# Fitting a nanobody to an AbrB-family protein

The target is a *Priestia megaterium* protein, or possibly one domain of it, from the AbrB/MazE/SpoVT family of DNA-binding proteins. The site combines a largely hydrophobic loop, neighbouring strands and the acidic start of a helix.

Target sequence: MKTTGIMRIVDTRGRIVIPTELRNILSIRNKDILKINTNGQQVIFKKHNFINAALEMGYRYHAIDSKGRVIIPEDIRAQLDIKSKNSVLIYVDGDFLILEKNTSKE

Starting nanobody: EVQLVESGGGQVETGGSLRLSCQASGSVDSIALMAWFRQRPGKEREFVATIFIAVDITTYGSSVKGRFTISRDNAKSTVYLQMNSLKPEDTAVYYCYAESTRGPSWGQGTQVTVSS

Predicted structure:
């Protein structure tokens, strides 16, 4: 299932608020760990499943906080040219939370 | 940037114990997790244990669960790996790993050798 994109602003610390609607769809709660990577155009988040506890090389792992915020890792932000106060689109696609830079170009 | 220094490696008999330490310095407030990986002879680096700092949750690789314990001393920015019931298969270079908001950092590695 793929949701309509929701626009959010990256804060001064590189964090993004995940909308409550999307957290509910993915059953993401305070203190859950999100597994994070990029495909070169999008930031991809998935709730980390502790059943297979191994950390995977090439992924980043950060907790979501009580206000629904999660860091977009600085190296990933640099790769995708995502800066403080930029707008991003956030949506759910299957089990993934997808974030992409909101561009004004057609 | 985060710098990591491991210590505590050495040689021990089968069934013995060792405690590894990893001290972080630099941008330590940005660390999201600290972990141990190991590289056994002729093998690729593999996950051993991690502690997620913000939530104080630990996880372990299947081959060490129940024998190894990861812990931290937040005041000293130090993470430990207590290794009990050691086996020859645990012989490896053990690497400390930290993930910060700026990216991953690796220690230099410390050799652990378990003799039969």
């Amino acid at each position: 299932m793929k949701t309509t994109g929701i626009m959010r602003i990256v804060d001064t610390r590189g964090r993004i608020v995940i909308p409550t609607e999307l957290r509910n769809i993915l059953s993401i709660r305070n203190k859950d760990i999100l597994k994070i990577n990029t495909n070169g155009q999008q930031v991809i988040f998935k709730k980390h499943n502790f059943i297979n506890a191994a950390l995977e090389m090439g992924y980043r792992y950060h907790a979501i906080d009580s206000k629904g915020r999660v860091i977009i890792p600085e190296d990933i932000r640099a790769q995708l040219d995502i800066k403080s106060k930029n707008s991003v689109l956030i949506y759910v696609d299957g089990d993934f939370l997808i974030l992409e830079k909101n561009t004004s170009k057609e | 940037e985060v710098q990591l220094v491991e210590s505590g490696g050495g040689q021990v008999e089968t069934g013995g114990s060792l405690r590894l330490s990893c001290q972080a310095s630099g941008s330590v407030d940005s660390i999201a997790l600290m972990a141990w990986f190991r590289q056994r002879p002729g093998k690729e680096r593999e996950f051993v244990a991690t502690i997620f700092i913000a939530v104080d949750i630990t996880t372990y690789g299947s081959s060490v669960k129940g024998r190894f314990t990861i812990s931290r001393d937040n005041a000293k920015s130090t993470v430990y790996l207590q290794m009990n019931s050691l086996k020859p298969e645990d012989t490896a270079v053990y690497y400390c790993y930290a993930e910060s908001t700026r990216g991953p950092s690796w220690g230099q590695g410390t050799q652990v050798t378990v003799s039969s």

All structures and outcomes here are model predictions, untested by experiment. Numbering runs sequentially along each chain, without an antibody scheme. Substitutions are always in the nanobody, and target residues are marked as such. Each mutant is built on and compared with the parent, the best design so far.

## 1. Ala32Arg/Phe52Met

Ala32 in CDR1 rests against target His62, while Phe52 in CDR2 sits among target Ile33, His48, Phe50, Leu55 and Tyr61. The mutant is expected to be a much weaker binder. No reliable pose emerges. Arginine may crowd its spot, or methionine may poorly replace the ring, but the effects cannot be separated.

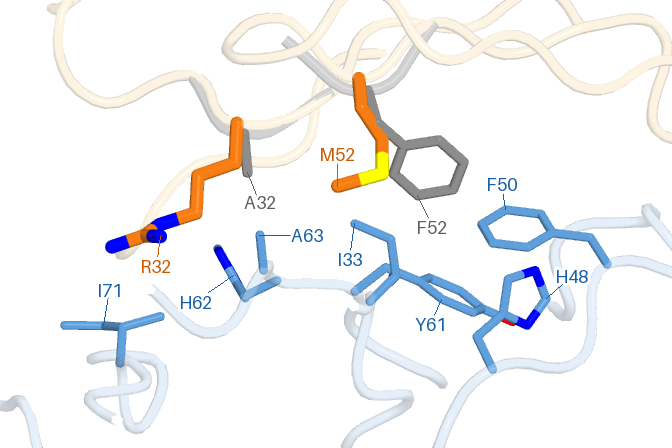
Ala32Arg/Phe52Met laid onto the parent's pose near target Phe50, Tyr61 and His62, with old side chains gray, new ones orange and target residues blue. The close-ups each come from a single predicted structure, whose polar contacts are dashed; the text counts only contacts that most of the models share.

## 2. Val55Ile/Arg102Tyr

Val55 in CDR2 contacts target Lys31, and Arg102 in CDR3 only grazes target Glu74. This pair is expected to give a stronger binder and becomes the parent. The larger Ile55 also reaches target Ile33 and Phe50, and Tyr102 lies against target Glu74. Better packing at either position could explain the gain.

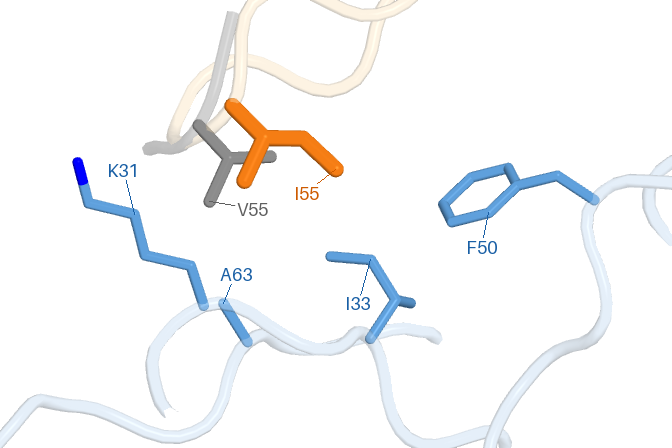
Val55Ile beside target Lys31, Ile33 and Phe50.

## 3. Ser100Met/Thr101Ser

In CDR3, Ser100 brushes target His62, while Thr101 packs against target Ile71 and shares a backbone hydrogen bond with target Glu74. A weaker binder is expected. Ser101 keeps those contacts and Met100's backbone bonds to target Arg60, but Ala32 loses target His62 and Phe52 loses target Tyr61. The nanobody seems to shift, trading useful contacts for new ones elsewhere.

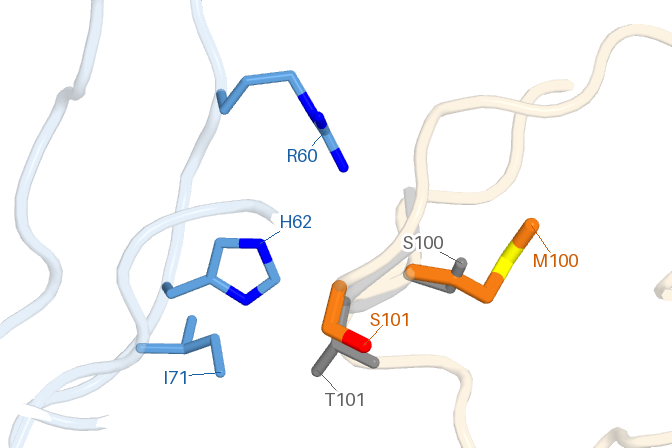
Ser100Met/Thr101Ser with target Arg60, His62 and Ile71.

## 4. Ile57Lys/Glu99Asn

Ile57 in CDR2 leans on target Phe50. Glu99 in CDR3 contacts target Arg60 and hydrogen-bonds to the backbone of target Tyr61. The result is expected to be a stronger binder, and both substitutions are kept.

The new residues preserve these contacts. Elsewhere, Ser100 and Tyr102 gain backbone hydrogen bonds with target His62 and Asp75 respectively, and framework Arg45 meets target Met57. CDR3 may be settling more snugly, though neither substitution can take sole credit.

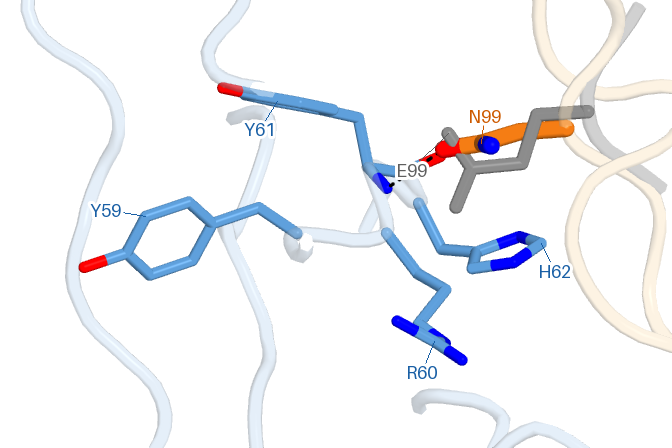
Glu99Asn beside target Arg60 and Tyr61.

## 5. Phe52Ile

This mutant changes only the ring nestled among target Ile33, His48, Phe50, Leu55 and Tyr61. It is expected to bind much more weakly, and has no dependable pose. Isoleucine is also hydrophobic, so this patch probably needs phenylalanine's size and flat shape as well.

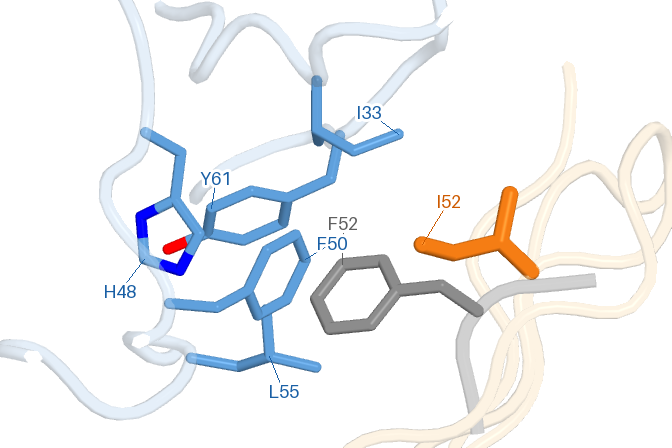
Phe52Ile among target Ile33, His48, Phe50, Leu55 and Tyr61.

## 6. Phe52Lys/Ile55Met

Phe52 and Ile55 both touch target Ile33 and Phe50, with Ile55 extending to target Lys31. Replacing them is expected to make a far weaker binder. The complex cannot be placed with confidence. Exchanging the ring for a charged chain is the likely culprit, leaving methionine's effect unknown.

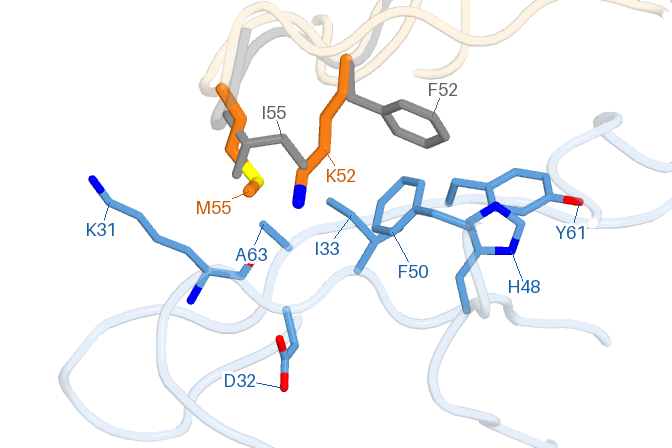
Phe52Lys/Ile55Met laid onto the parent's pose near target Lys31, Ile33 and Phe50.

## 7. Gly103Pro

Gly103 in CDR3 makes only glancing contact with target Asp75. With proline here, the nanobody is expected to be a weaker binder. Pro103 does pack against target Asp75, but backbone bonding around Ser100 switches from target His62 to Arg60, and Ile55 loses target Phe50. Proline's rigid backbone probably bends the loop into a less suitable shape.

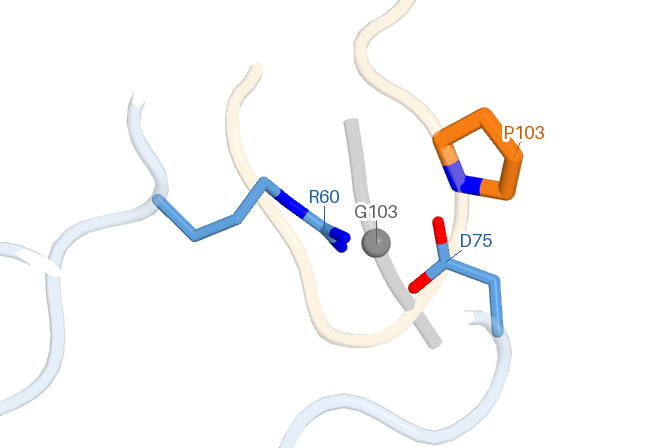
Gly103Pro with target Arg60 and Asp75.

## 8. Ile53Phe/Pro104Val

Ile53 in CDR2 has no consistent target contact, and Pro104 in CDR3 lies against target Arg60. Expected to be a stronger binder, this mutant takes over as parent. Phe53 also lacks a steady partner and Val104 still touches target Arg60, so the contacts do not explain the gain.

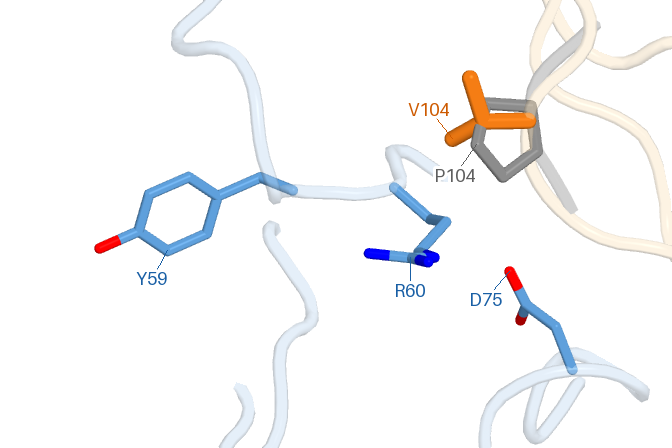
Pro104Val near target Tyr59, Arg60 and Asp75.

## 9. Thr59Val

Thr59 in CDR2 touches target Ala53 and hydrogen-bonds to its backbone. The mutant is expected to be about as strong a binder as the parent, which stays. Valine gives up the hydrogen bond but packs against both target Ala53 and Phe50, apparently an even trade.

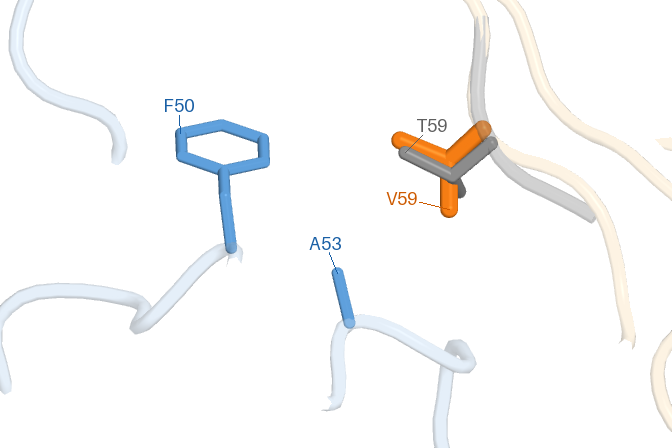
Thr59Val beside target Phe50 and Ala53.

## 10. Tyr102Ser/Gly103Pro

Tyr102 lies against target Glu74 and shares a backbone hydrogen bond with target Asp75, while Gly103 skims target Pro73 and Asp75. Here a much weaker binder is expected. Pro103 meets target Asp75, but Ser102 keeps neither the packing nor the bond. Ala32 and Tyr97 also lose contacts. Removing the ring probably compounds the cost that proline showed alone.

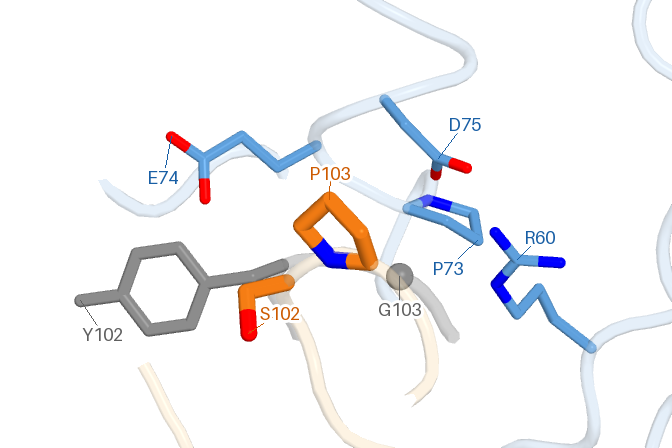
Tyr102Ser/Gly103Pro near target Pro73, Glu74 and Asp75.

## 11. Ala32Val

Ala32 presents just a methyl group to target His62. The valine version is expected to be a far weaker binder. Val32 still touches the histidine, but Phe52 loses target Tyr61. Space seems tight here, and a branched side chain may push the surfaces apart.

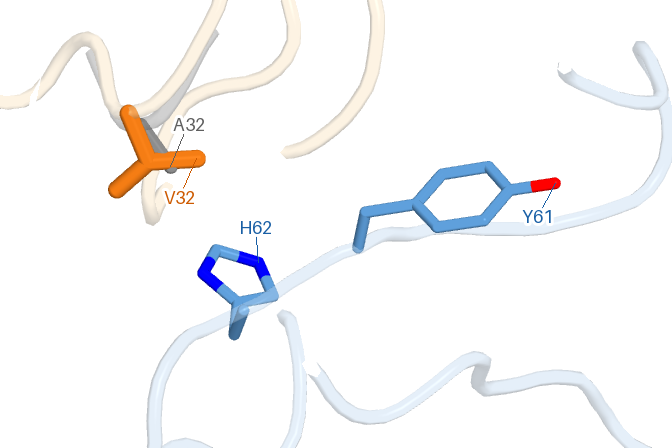
Ala32Val beside target Tyr61 and His62.

## 12. Leu33Lys/Lys57Arg

Leu33 in CDR1 packs against target Leu55 and Tyr61, and Lys57 against target Phe50. Together these substitutions are expected to weaken binding greatly. Both new residues keep their partners, yet Phe52 loses target Leu55 and Thr59 loses its hydrogen bond. A charge at position 33, within the hydrophobic cluster, is the likelier cause.

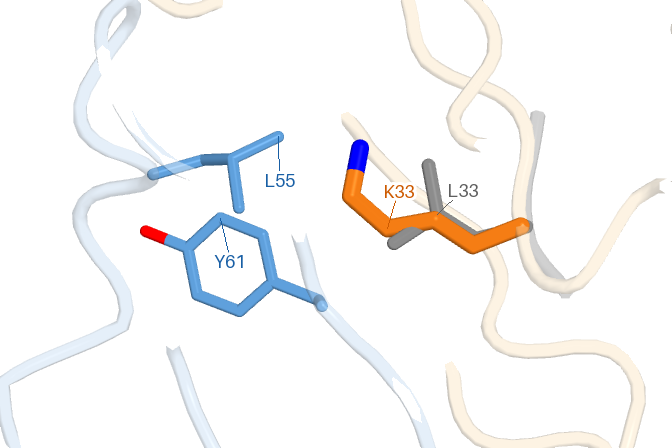
Leu33Lys against target Leu55 and Tyr61.

## 13. Leu33Pro/Tyr102Phe

Leu33 spans target Leu55 and Tyr61, while Tyr102 engages target Glu74 and Asp75. The mutant is expected to be a weaker binder. Phe102 preserves the tyrosine's contacts, whereas Pro33 reaches only target Tyr61. That points to lost packing on target Leu55, although the missing hydroxyl could contribute.

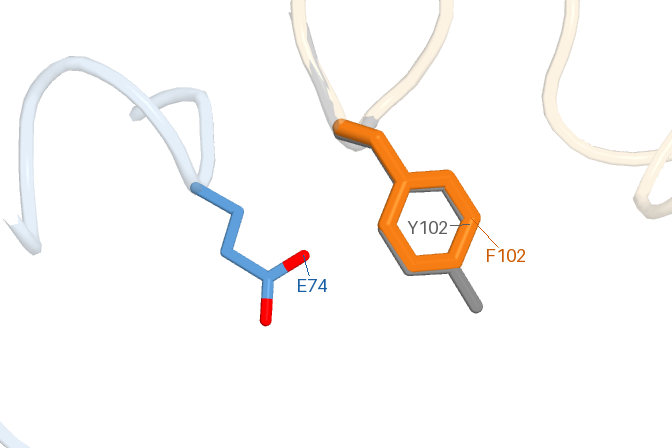
Tyr102Phe beside target Glu74.

## 14. Asn99Phe

Asn99 sits against target Arg60 and hydrogen-bonds to the backbone of target Tyr61. Phenylalanine is expected to yield a much weaker binder. No convincing pose remains. The ring cannot form the side-chain hydrogen bond available to glutamate or asparagine, and may be too bulky.

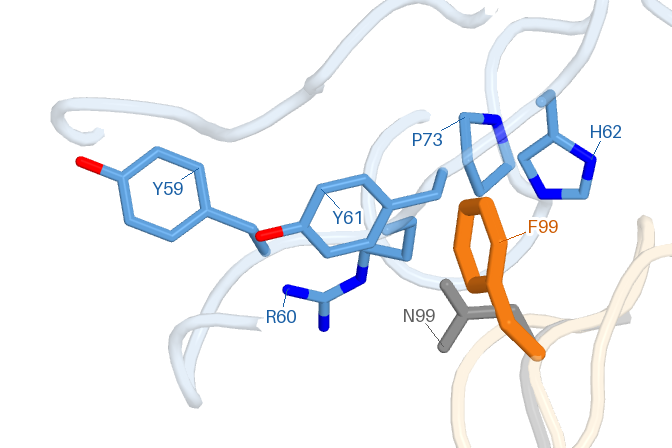
Asn99Phe laid onto the parent's pose near target Arg60, Tyr61 and His62.

## 15. Ile55Leu/Gly103Gln

Ile55 contacts target Lys31, Ile33 and Phe50, and Gly103 lightly touches target Pro73 and Asp75. The expectation is a far weaker binder. Leu55 loses target Ile33, and Gln103 merely grazes target Asp75. Leucine's different branching may fit poorly, or the loop may need glycine's flexibility.

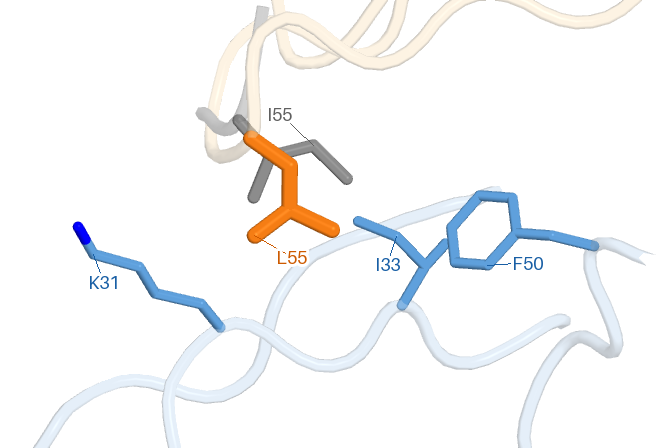
Ile55Leu with target Lys31, Ile33 and Phe50.

## 16. Lys57Arg/Tyr102Asn

Lys57 rests on target Phe50, and Tyr102 pairs packing on target Glu74 with a backbone bond to target Asp75. This combination is expected to be a weaker binder. Arg57 keeps its contact. Asn102 hydrogen-bonds to target Glu74 but loses both of the tyrosine's interactions, and Tyr97 loses its bond to the backbone of target Tyr59. The new polar contact seems a poor exchange for the ring, though arginine may share the blame.

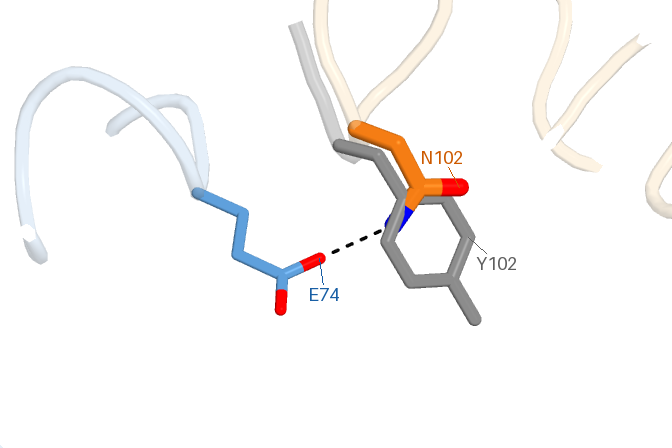
Tyr102Asn beside target Glu74.

## 17. Ala32Ser

The methyl group of Ala32 touches target His62. With serine in its place, the nanobody is expected to be a stronger binder, and the substitution is kept. Ser32 retains the packing and adds hydrogen bonds to target His62 and the backbone of target Tyr61. Its hydroxyl appears to reach polar partners without the crowding suspected for valine and arginine.

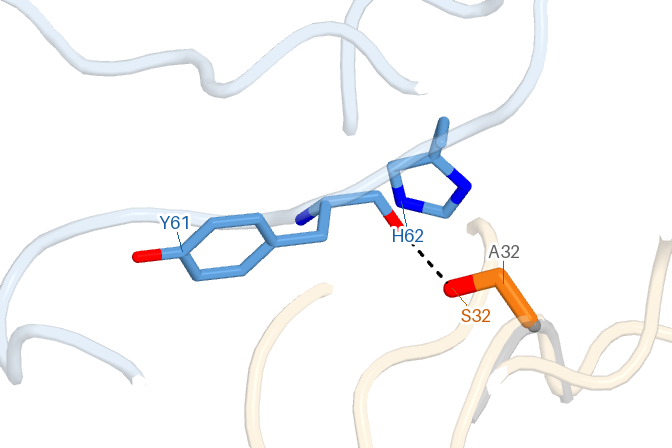
Ala32Ser beside target Tyr61 and His62.

## What this target wants

Mutant 17 is the best design overall, carrying Ala32Ser/Ile53Phe/Val55Ile/Ile57Lys/Glu99Asn/Arg102Tyr/Pro104Val. Its interface is modelled with confidence, and it is expected to be a much stronger binder than the starting nanobody.

Final nanobody: EVQLVESGGGQVETGGSLRLSCQASGSVDSISLMAWFRQRPGKEREFVATIFFAIDKTTYGSSVKGRFTISRDNAKSTVYLQMNSLKPEDTAVYYCYANSTYGVSWGQGTQVTVSS

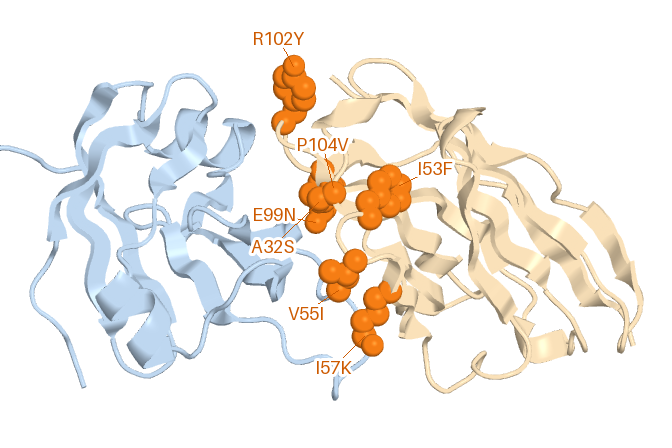
The final complex, with the target pale blue, the nanobody pale orange and side chains that differ from the start as orange spheres.

The predictions favor a hydrophobic centre built around Phe52, with Leu33 against target Leu55 and Tyr61 and Ile55 reaching target Ile33 and Phe50. Framework residues Phe37, Phe47 and Trp106, never varied here, cover the target loop around Leu55 and Met57.

Beside that centre, they favor compact hydrogen-bonding side chains, with Ser32 and Asn99 both addressing the backbone of target Tyr61. CDR3 does best with backbone bonds to target His62, Glu74 and Asp75, an aromatic residue at 102 and glycine at 103. Position 59 accepts threonine or valine.

The predictions argue against losing the ring at 52, adding bulk at 32, placing a large hydrophobic residue at 99 or stiffening 103 with proline. Lysine or proline at 33 and small polar residues at 102 also look unfavorable, though that evidence comes only from paired substitutions.